# Reading an antibody interface on a lipoprotein

The starting design is an antibody Fv that sits against a small lipoprotein. All structures and changes in binding described here come from computation, not experiment.

Target sequence: MIIGFVLLVSACGTDFCDAMPVSDDIYLNQESCQLVLDAIHERRPEAILLCGEVWREESDDKESTD

Starting design: VH: QVQLVQSGAEVKKPGSSVKVSCKASGGSSNLNSVSWVRQAPGQGLEWMGWIISNYGKTNYAQKFQGRVIITADESSNTAYMELNSLKSEDTAVYYCAKPVWREFGSVSDLKNIGLAIWGQGTMVTVSS VL: DIVLTQTPLSLPVSLGDQASISCRSSQSLVNSKGNNDLHWYLQKPGQSPKLLIYKASNRLSGVPDRFSGSGSGTDFTLKISRVEAEDLGVYFCSQGLQFLIYTFGAGTKLELK

The predicted pose of the binder on its target:
Amino acid sequence: MIIGFVLLVSACGTDFCDAMPVSDDIYLNQESCQLVLDAIHERRPEAILLCGEVWREESDDKESTD
Amino acid sequence: QVQLVQSGAEVKKPGSSVKVSCKASGGSSNLNSVSWVRQAPGQGLEWMGWIISNYGKTNYAQKFQGRVIITADESSNTAYMELNSLKSEDTAVYYCAKPVWREFGSVSDLKNIGLAIWGQGTMVTVSS
Amino acid sequence: DIVLTQTPLSLPVSLGDQASISCRSSQSLVNSKGNNDLHWYLQKPGQSPKLLIYKASNRLSGVPDRFSGSGSGTDFTLKISRVEAEDLGVYFCSQGLQFLIYTFGAGTKLELK
Repeated sequence: MIIGFVLLVSACGTDFCDAMPVSDDIYLNQESCQLVLDAIHERRPEAILLCGEVWREESDDKESTD
Repeated sequence: QVQLVQSGAEVKKPGSSVKVSCKASGGSSNLNSVSWVRQAPGQGLEWMGWIISNYGKTNYAQKFQGRVIITADESSNTAYMELNSLKSEDTAVYYCAKPVWREFGSVSDLKNIGLAIWGQGTMVTVSS
Repeated sequence: DIVLTQTPLSLPVSLGDQASISCRSSQSLVNSKGNNDLHWYLQKPGQSPKLLIYKASNRLSGVPDRFSGSGSGTDFTLKISRVEAEDLGVYFCSQGLQFLIYTFGAGTKLELK
């Protein structure tokens, strides 16, 4: 299930590198992530930024269960 | 639970254009990122491009550069893929899909898990 | 450009058989964090593709444990320990090494003999 949003930035555009979290925050809603994204995008319009949907499995609460 | 619902099948003539819609609904999820992938009959999956709806940034596969336009309307949580100058070889099912991320206790362990959410597909047939 | 080569292209089986599908990449799929950016999808007849396994070996919730993924670098394998009728369809490997770009292998059709 979707538990929130992480603000991601591409470290080197579309070439062979993964996106990195901008911070350790997981935003509970889109608006909170969007506000920070907009602030960064305004200062660095060429940055590739994304509010990525974070998913967590139900089984994460039962990590001792096989 | 997020769902992607696409517009209905279309029959087009060569040289014309098609615009397929993809609406995100359910849960608290929004568009954010949408990829478009097509599949010709009996063939494999072909990535066409993505959009980041938050500020309209796009990236297109080289094969479709100049013919594809991907857009989004944040107010309706709907993405669109327009393909111009249609040819018979553009006959395919067109999918929208969304990537999802997963973490294990820390954002430093964040992993992209691929295209986890797919629309139902839109058949586009190009024939005389 | 990353090319993914799947073998076999067609895999006829009987129900209950063990199945093994290979995916080879033209270059290493190990990302900067040491993860293998290879994913497996199943497309059943008349359906959209469905993600089964991410980062080479991690099953999504709801995917039966008879599915297992393995491999690293350039060589990857999907195994089904005991094929059931619901497992029939086309299996695709996919790379996700480039941000938001997903390319696919040609597919392996798992079908009844």

H: and L: mark the antibody's heavy and light chains, each numbered sequentially, and unprefixed residues belong to the target.

CDR-H3 lies along a target strand, where H:Trp101 makes backbone hydrogen bonds with Glu53 and Trp55. CDR-H1 and CDR-H2 meet the helix running from Gln30 to His41, while CDR-L3 rests against the loop around Phe16. Each mutant is built on the baseline, the best design so far, and compared with it.

## H:Val100Ala

What happens when this CDR-H3 valine shrinks? Predicted stability is about the same, so the baseline stays. Alanine still rests on Trp55, which seems to be enough in this setting.

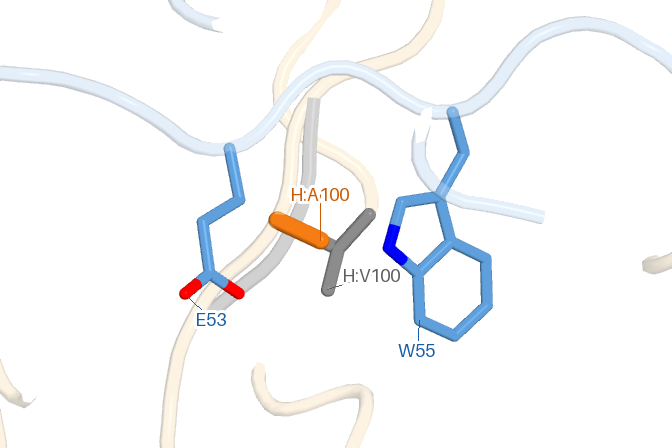
H:Val100Ala near Glu53 and Trp55, with the old side chain gray, the new one orange and target residues blue. Only one of the repeated predictions is pictured each time, with dashes for its possible hydrogen bonds; a bond that most other predictions lack is treated as absent in the text.

## H:Lys57Asn, H:Arg102Leu, H:Glu103Tyr and L:Asn35Asp

How does a mutant with two fewer charged residues in CDR-H3 fare? It is predicted to stabilize the complex and becomes the baseline. H:Leu102 keeps packing on Trp55 and Glu57 but lacks arginine's salt bridges to Glu57 and Asp60. H:Tyr103 gives up a bridge to Arg56, extends its packing from Ile26 to Ile3 and Val54, and bonds backbone to backbone with Trp55. H:Asn57 grazes Ile48, and L:Asp35 makes no steady contact. Covering nonpolar surface may outweigh the lost ion pairs, though no change is tested alone.

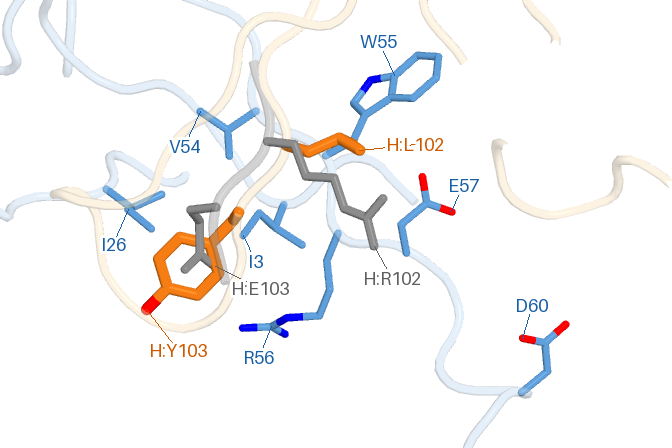
H:Glu103Tyr and H:Arg102Leu with Ile3, Ile26, Val54, Trp55, Arg56, Glu57 and Asp60.

## H:Asn30Pro, H:Tyr103Arg, H:Leu110Ile and L:Phe99Tyr

What follows from changing three loops at once? The set is predicted to destabilize the complex and is dropped. H:Pro30 adds Phe5 and H:Ile110 adds Ile26, but H:Arg103 loses Ile26 and Val54. In CDR-L3, L:Tyr99 gains Cys17 while losing Ala19, Leu50 and a backbone bond to Phe16. Replacing a ring with a charge on a nonpolar patch is one plausible cost.

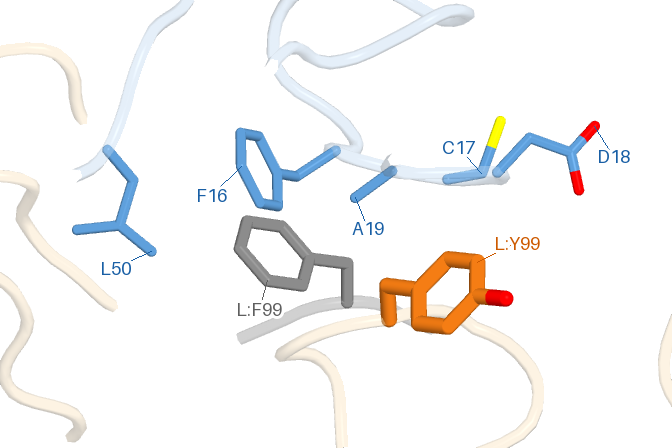
L:Phe99Tyr with Phe16, Cys17, Asp18, Ala19 and Leu50.

## H:Val100Leu and H:Leu110Ile

Does reshaping two aliphatic residues in CDR-H3 matter? The prediction hardly moves, and neither is kept. H:Leu100 reaches Glu53 as well as Trp55, while H:Ile110 holds Val6 but releases Val54. H:Ala116 and H:Ile117 leave Trp55, so gains and losses may cancel.

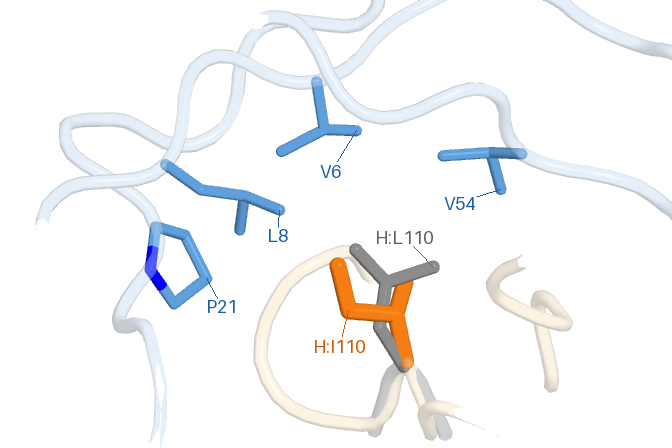
H:Leu110Ile with Val6, Leu8, Pro21 and Val54.

## H:Ser28Gly and H:Leu110Ile

What if that isoleucine comes with a glycine in CDR-H1? Predicted stability is essentially unchanged, and the baseline stands. H:Ser28 only brushed Phe5 and Gln30, so there was probably little to lose. H:Ile110 trades Val54 for Pro21, one nonpolar neighbor for another.

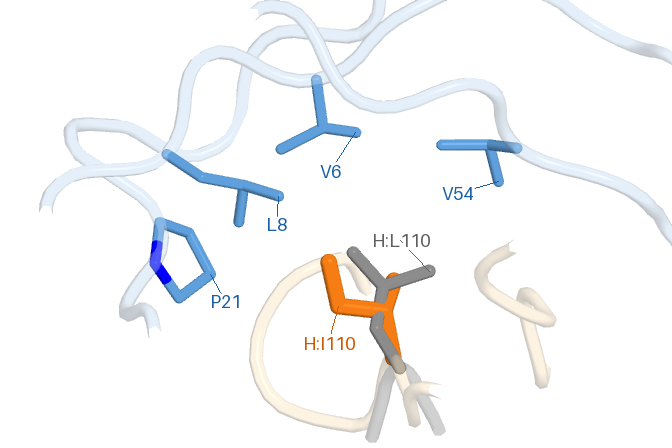
H:Leu110Ile beside Val6, Leu8, Pro21 and Val54.

## H:Asn32Gly, H:Ser33Thr, H:Tyr55Arg and H:Lys111Gln

How does the side facing the helix respond? These changes are predicted to destabilize the complex and are discarded. H:Arg55 keeps tyrosine's packing on Leu37 and His41, forms a salt bridge with Asp38 and hydrogen-bonds to His41. However, H:Gly32 loses asparagine's bonds to Gln30 and the Cys51 backbone, and H:Thr33 only skims Leu50. Position H:111 makes no steady contact either way. The new ion pair apparently cannot cover the losses.

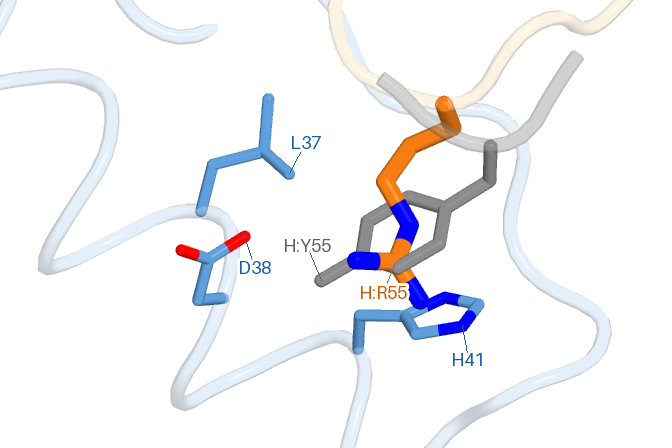
H:Tyr55Arg with Leu37, Asp38 and His41.

## H:Ser28Asp, H:Ser33Thr, H:Ala116Val and L:Phe99Tyr

What do H:Thr33 and L:Tyr99 do in different company? This combination is predicted to stabilize the complex, and all four carry forward. H:Asp28 packs on Phe5 and Asn29, H:Thr33 keeps Leu50, and H:Val116 puts a larger nonpolar group against Trp55. L:Tyr99 loses Leu50 and the Phe16 backbone bond but now spans Phe16 through Ala19. Broader coverage may help, although the credit cannot be divided.

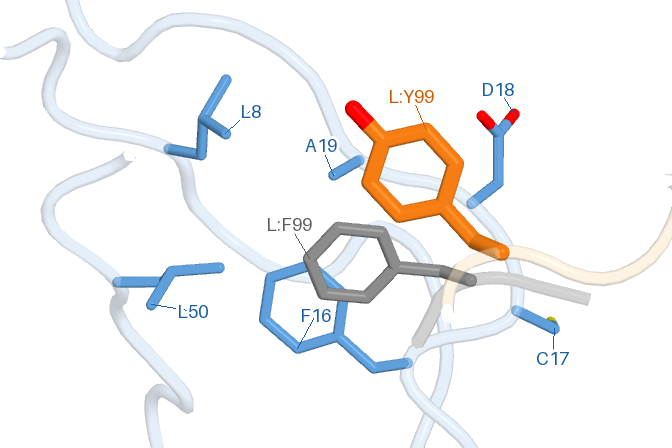
L:Phe99Tyr with Phe16, Cys17, Asp18, Ala19 and Leu50.

## H:Asp28Glu and H:Asn32Ile

How do a longer acid and a nonpolar residue sit in CDR-H1? They leave predicted stability level and are not retained. H:Ile32 loses the bonds to Gln30 and Cys51. Possibly compensating, H:Glu28 gains a backbone bond to Gln30 and H:Ser29 bonds to Glu53.

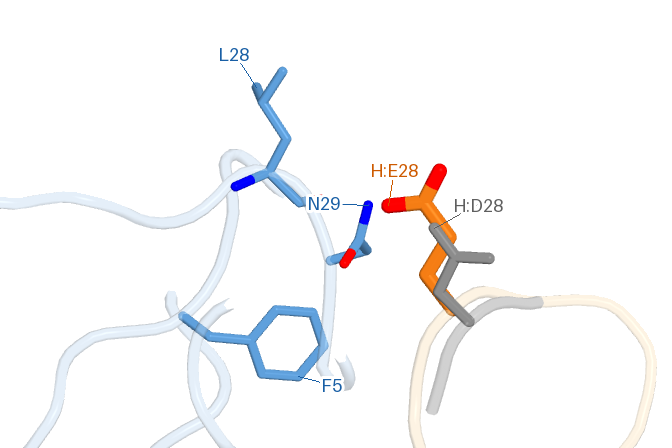
H:Asp28Glu with Phe5, Leu28 and Asn29.

## H:Val100Ala

What does alanine do on the current baseline? Here it is predicted to destabilize the complex, so valine stays. Both touch Trp55, and the contacts do not explain why the outcome differs from before. The same change can evidently depend on its surroundings.

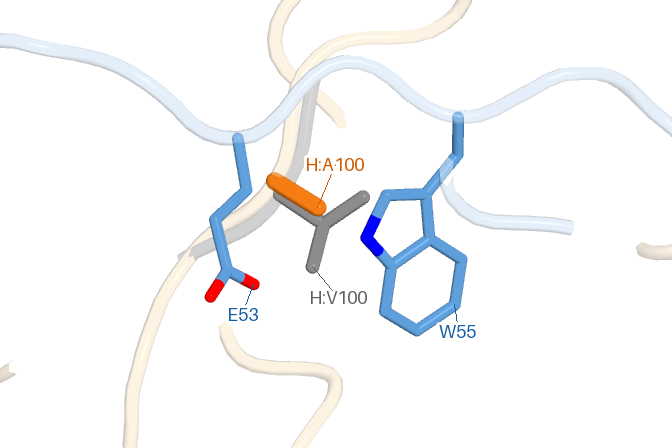
H:Val100Ala with Glu53 and Trp55.

## L:Gly96Thr

What comes of giving this CDR-L3 glycine a side chain? The change is predicted to stabilize the complex and joins the baseline. Neither residue steadily touches the target. Threonine allows fewer backbone conformations and might steady the loop, but that is conjecture.

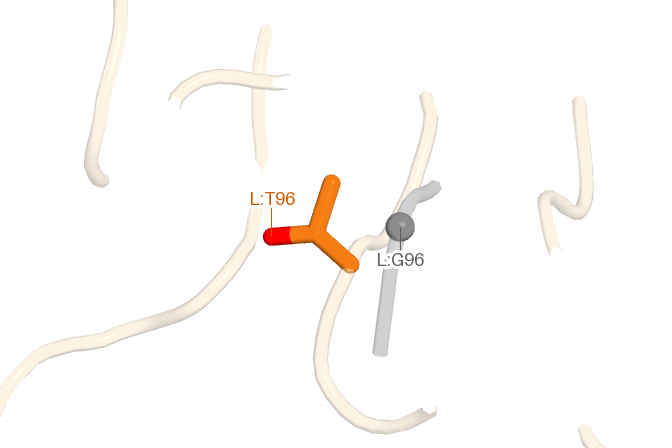
L:Gly96Thr, with no target residue close enough to draw.

## H:Asp28Tyr, H:Leu110Phe, L:Ser61Ile and L:Tyr99Asn

How does adding two rings and removing another play out? The mutant is predicted to destabilize the complex strongly and is dropped. H:Tyr28 meets Ile2, and H:Phe110 adds Ile26. In CDR-L2, L:Ile61 packs on Glu57 but loses the backbone bond to it. L:Asn99 bonds to the Phe16 backbone yet abandons Asp18 and Ala19, while H:Trp50 leaves Asp15 and Phe16. Thinner coverage of that loop may be part of the cost.

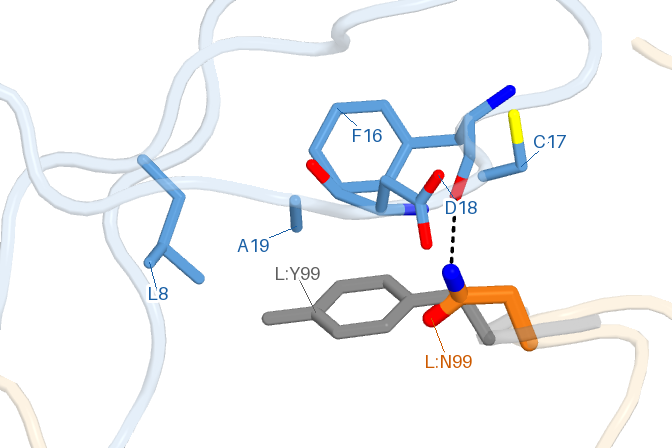
L:Tyr99Asn with Phe16, Cys17, Asp18 and Ala19.

## H:Val100Ala

How does alanine fare with L:Thr96 present? Again it is predicted to destabilize the complex, and valine remains. Trp55 is still the partner, so valine's extra methyl groups may simply cover it better in these later designs.

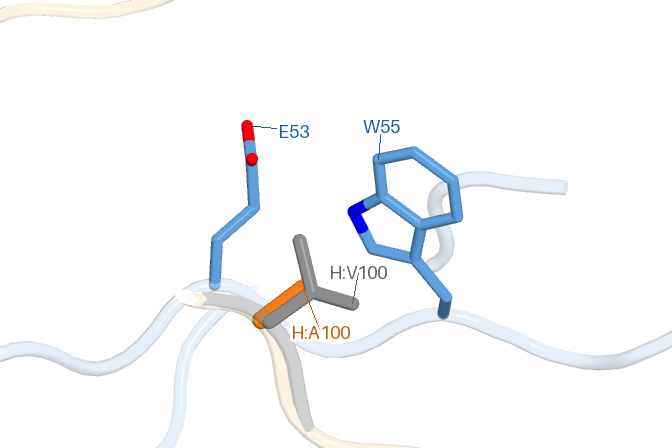
H:Val100Ala beside Glu53 and Trp55.

## L:Ser61Val

What does a branched side chain do here on its own? Valine is predicted to destabilize the complex and is set aside. It keeps the backbone bond to Glu57 and even adds packing. A small hydroxyl probably suits this acidic loop better than a hydrocarbon does.

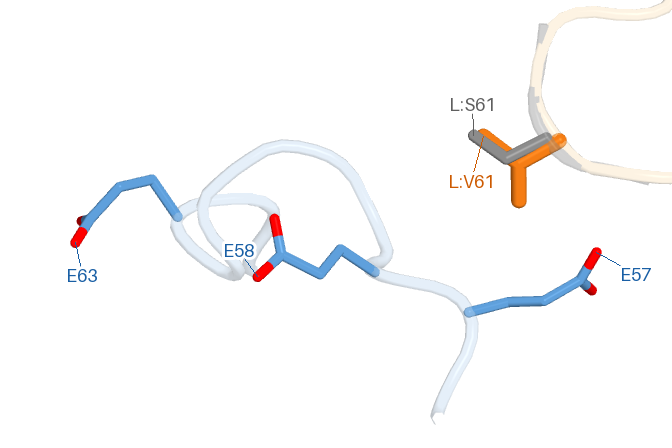
L:Ser61Val with Glu57, Glu58 and Glu63.

## H:Leu102Val and L:Leu97Gln

What happens when two leucines are replaced? The pair is predicted to destabilize the complex, leaving the baseline in place. H:Val102 scarcely reaches Trp55 and Glu57, and neighboring H:Tyr103 loses Val54. L:Gln97 gives up a faint contact with Cys17. Leucine's greater reach at H:102 may be what is missed.

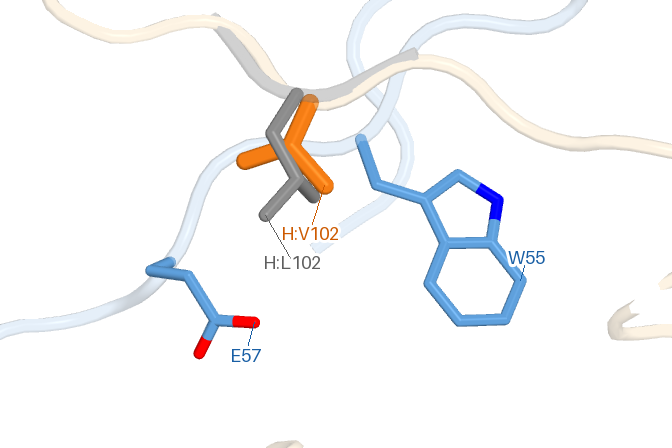
H:Leu102Val with Trp55 and Glu57.

## H:Val107Lys

How does a lysine fare near Asp24? This single CDR-H3 change is predicted to destabilize the complex sharply and is not kept. Lysine forms a salt bridge with Asp24 and still touches Pro21, but loses valine's packing on Ile26. The site seems to prefer compact nonpolar contact, perhaps because an exposed ion pair repays little of the cost of shedding water.

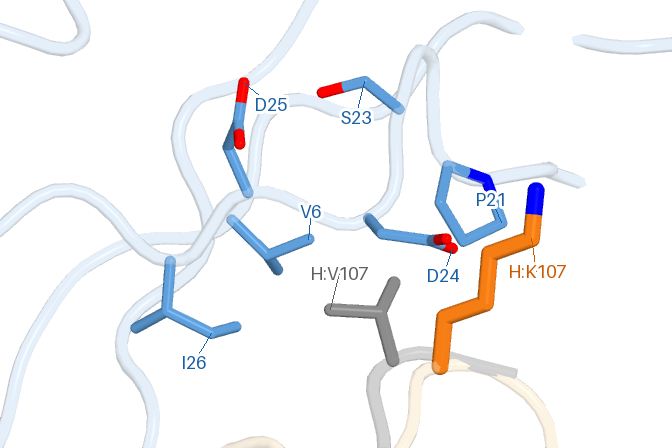
H:Val107Lys with Val6, Pro21, Asp24 and Ile26.

## H:Asn112Phe and L:Gln98Leu

What do two nonpolar replacements in CDR-H3 and CDR-L3 bring? Together they are predicted to stabilize the complex, and both are adopted. H:Phe112 has no steady target contact, and L:Leu98 only grazes Phe16 and Cys17, as glutamine did. The benefit may be indirect: L:Leu100 gains a backbone bond with Phe16, and H:Asn59 shifts its bonding from the Asp15 backbone to that side chain and the Thr14 backbone.

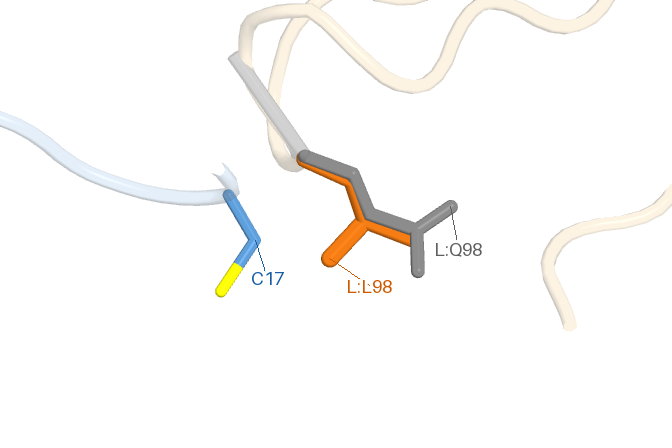
L:Gln98Leu with Cys17.

## H:Ser29Tyr, H:Ile117Leu, L:Tyr99Trp and L:Leu100Ile

How do larger rings and two isomer swaps fit? They are predicted to destabilize the complex and are left out. H:Tyr29 gains Glu53, and H:Leu117 stays on Trp55. L:Trp99 reaches Leu50 but leaves Phe16 and Cys17, while L:Ile100 loses the Phe16 backbone bond. H:Asn32 also trades its Gln30 bond for one to Gln34. A looser hold on the Phe16 loop is one possible explanation.

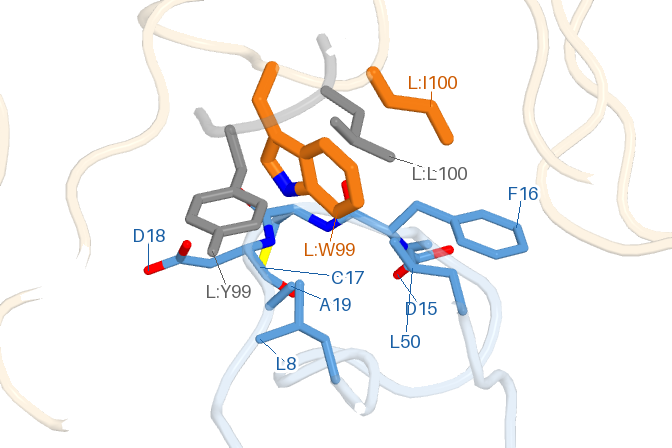
L:Tyr99Trp and L:Leu100Ile with Phe16, Cys17, Asp18, Ala19 and Leu50.

## The resulting design and what the target wants

The best design is the baseline that took on H:Asn112Phe and L:Gln98Leu. It is predicted to form a far more stable complex than the start, and its interface is modelled with confidence.

Final design: VH: QVQLVQSGAEVKKPGSSVKVSCKASGGDSNLNTVSWVRQAPGQGLEWMGWIISNYGNTNYAQKFQGRVIITADESSNTAYMELNSLKSEDTAVYYCAKPVWLYFGSVSDLKFIGLVIWGQGTMVTVSS VL: DIVLTQTPLSLPVSLGDQASISCRSSQSLVNSKGDNDLHWYLQKPGQSPKLLIYKASNRLSGVPDRFSGSGSGTDFTLKISRVEAEDLGVYFCSQTLLYLIYTFGAGTKLELK

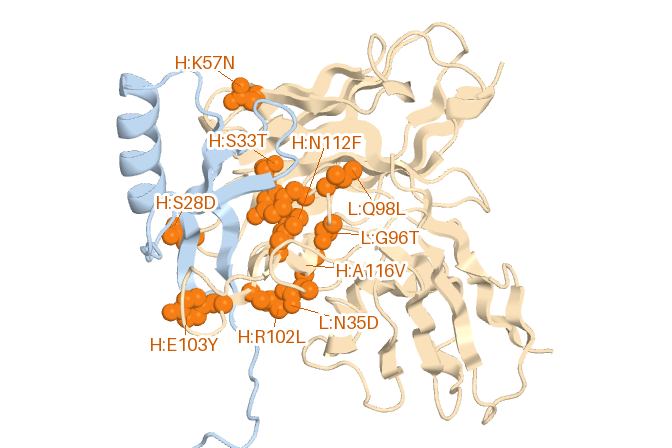
The final complex, with the target pale blue, the antibody pale orange and changed side chains as orange spheres.

The predictions favor a largely nonpolar CDR-H3. H:Trp101, never varied, and H:Tyr103 pair with the target backbone while their rings cover nonpolar residues. H:Val100, H:Leu102, H:Val116 and H:Ile117 surround Trp55, and H:Val107 covers Pro21 and Ile26. Beside Val6, H:110 appears to accept leucine or isoleucine.

At the Phe16 loop, the favored designs combine L:Tyr99 and L:Leu100 with L:Thr96, which seems to act indirectly. Polar groups serve at the edges, with H:Asn32 bonding to Gln30, H:Tyr55 to Asp38 and L:Ser61 to Glu57.

The predictions argue most directly against lysine at H:107, valine at L:61 and, in the later designs, alanine at H:100. Evidence against arginine at H:103, valine at H:102 and asparagine or tryptophan at L:99 comes only from combined changes. Overall, they favor preserving close packing and backbone pairing over adding salt bridges.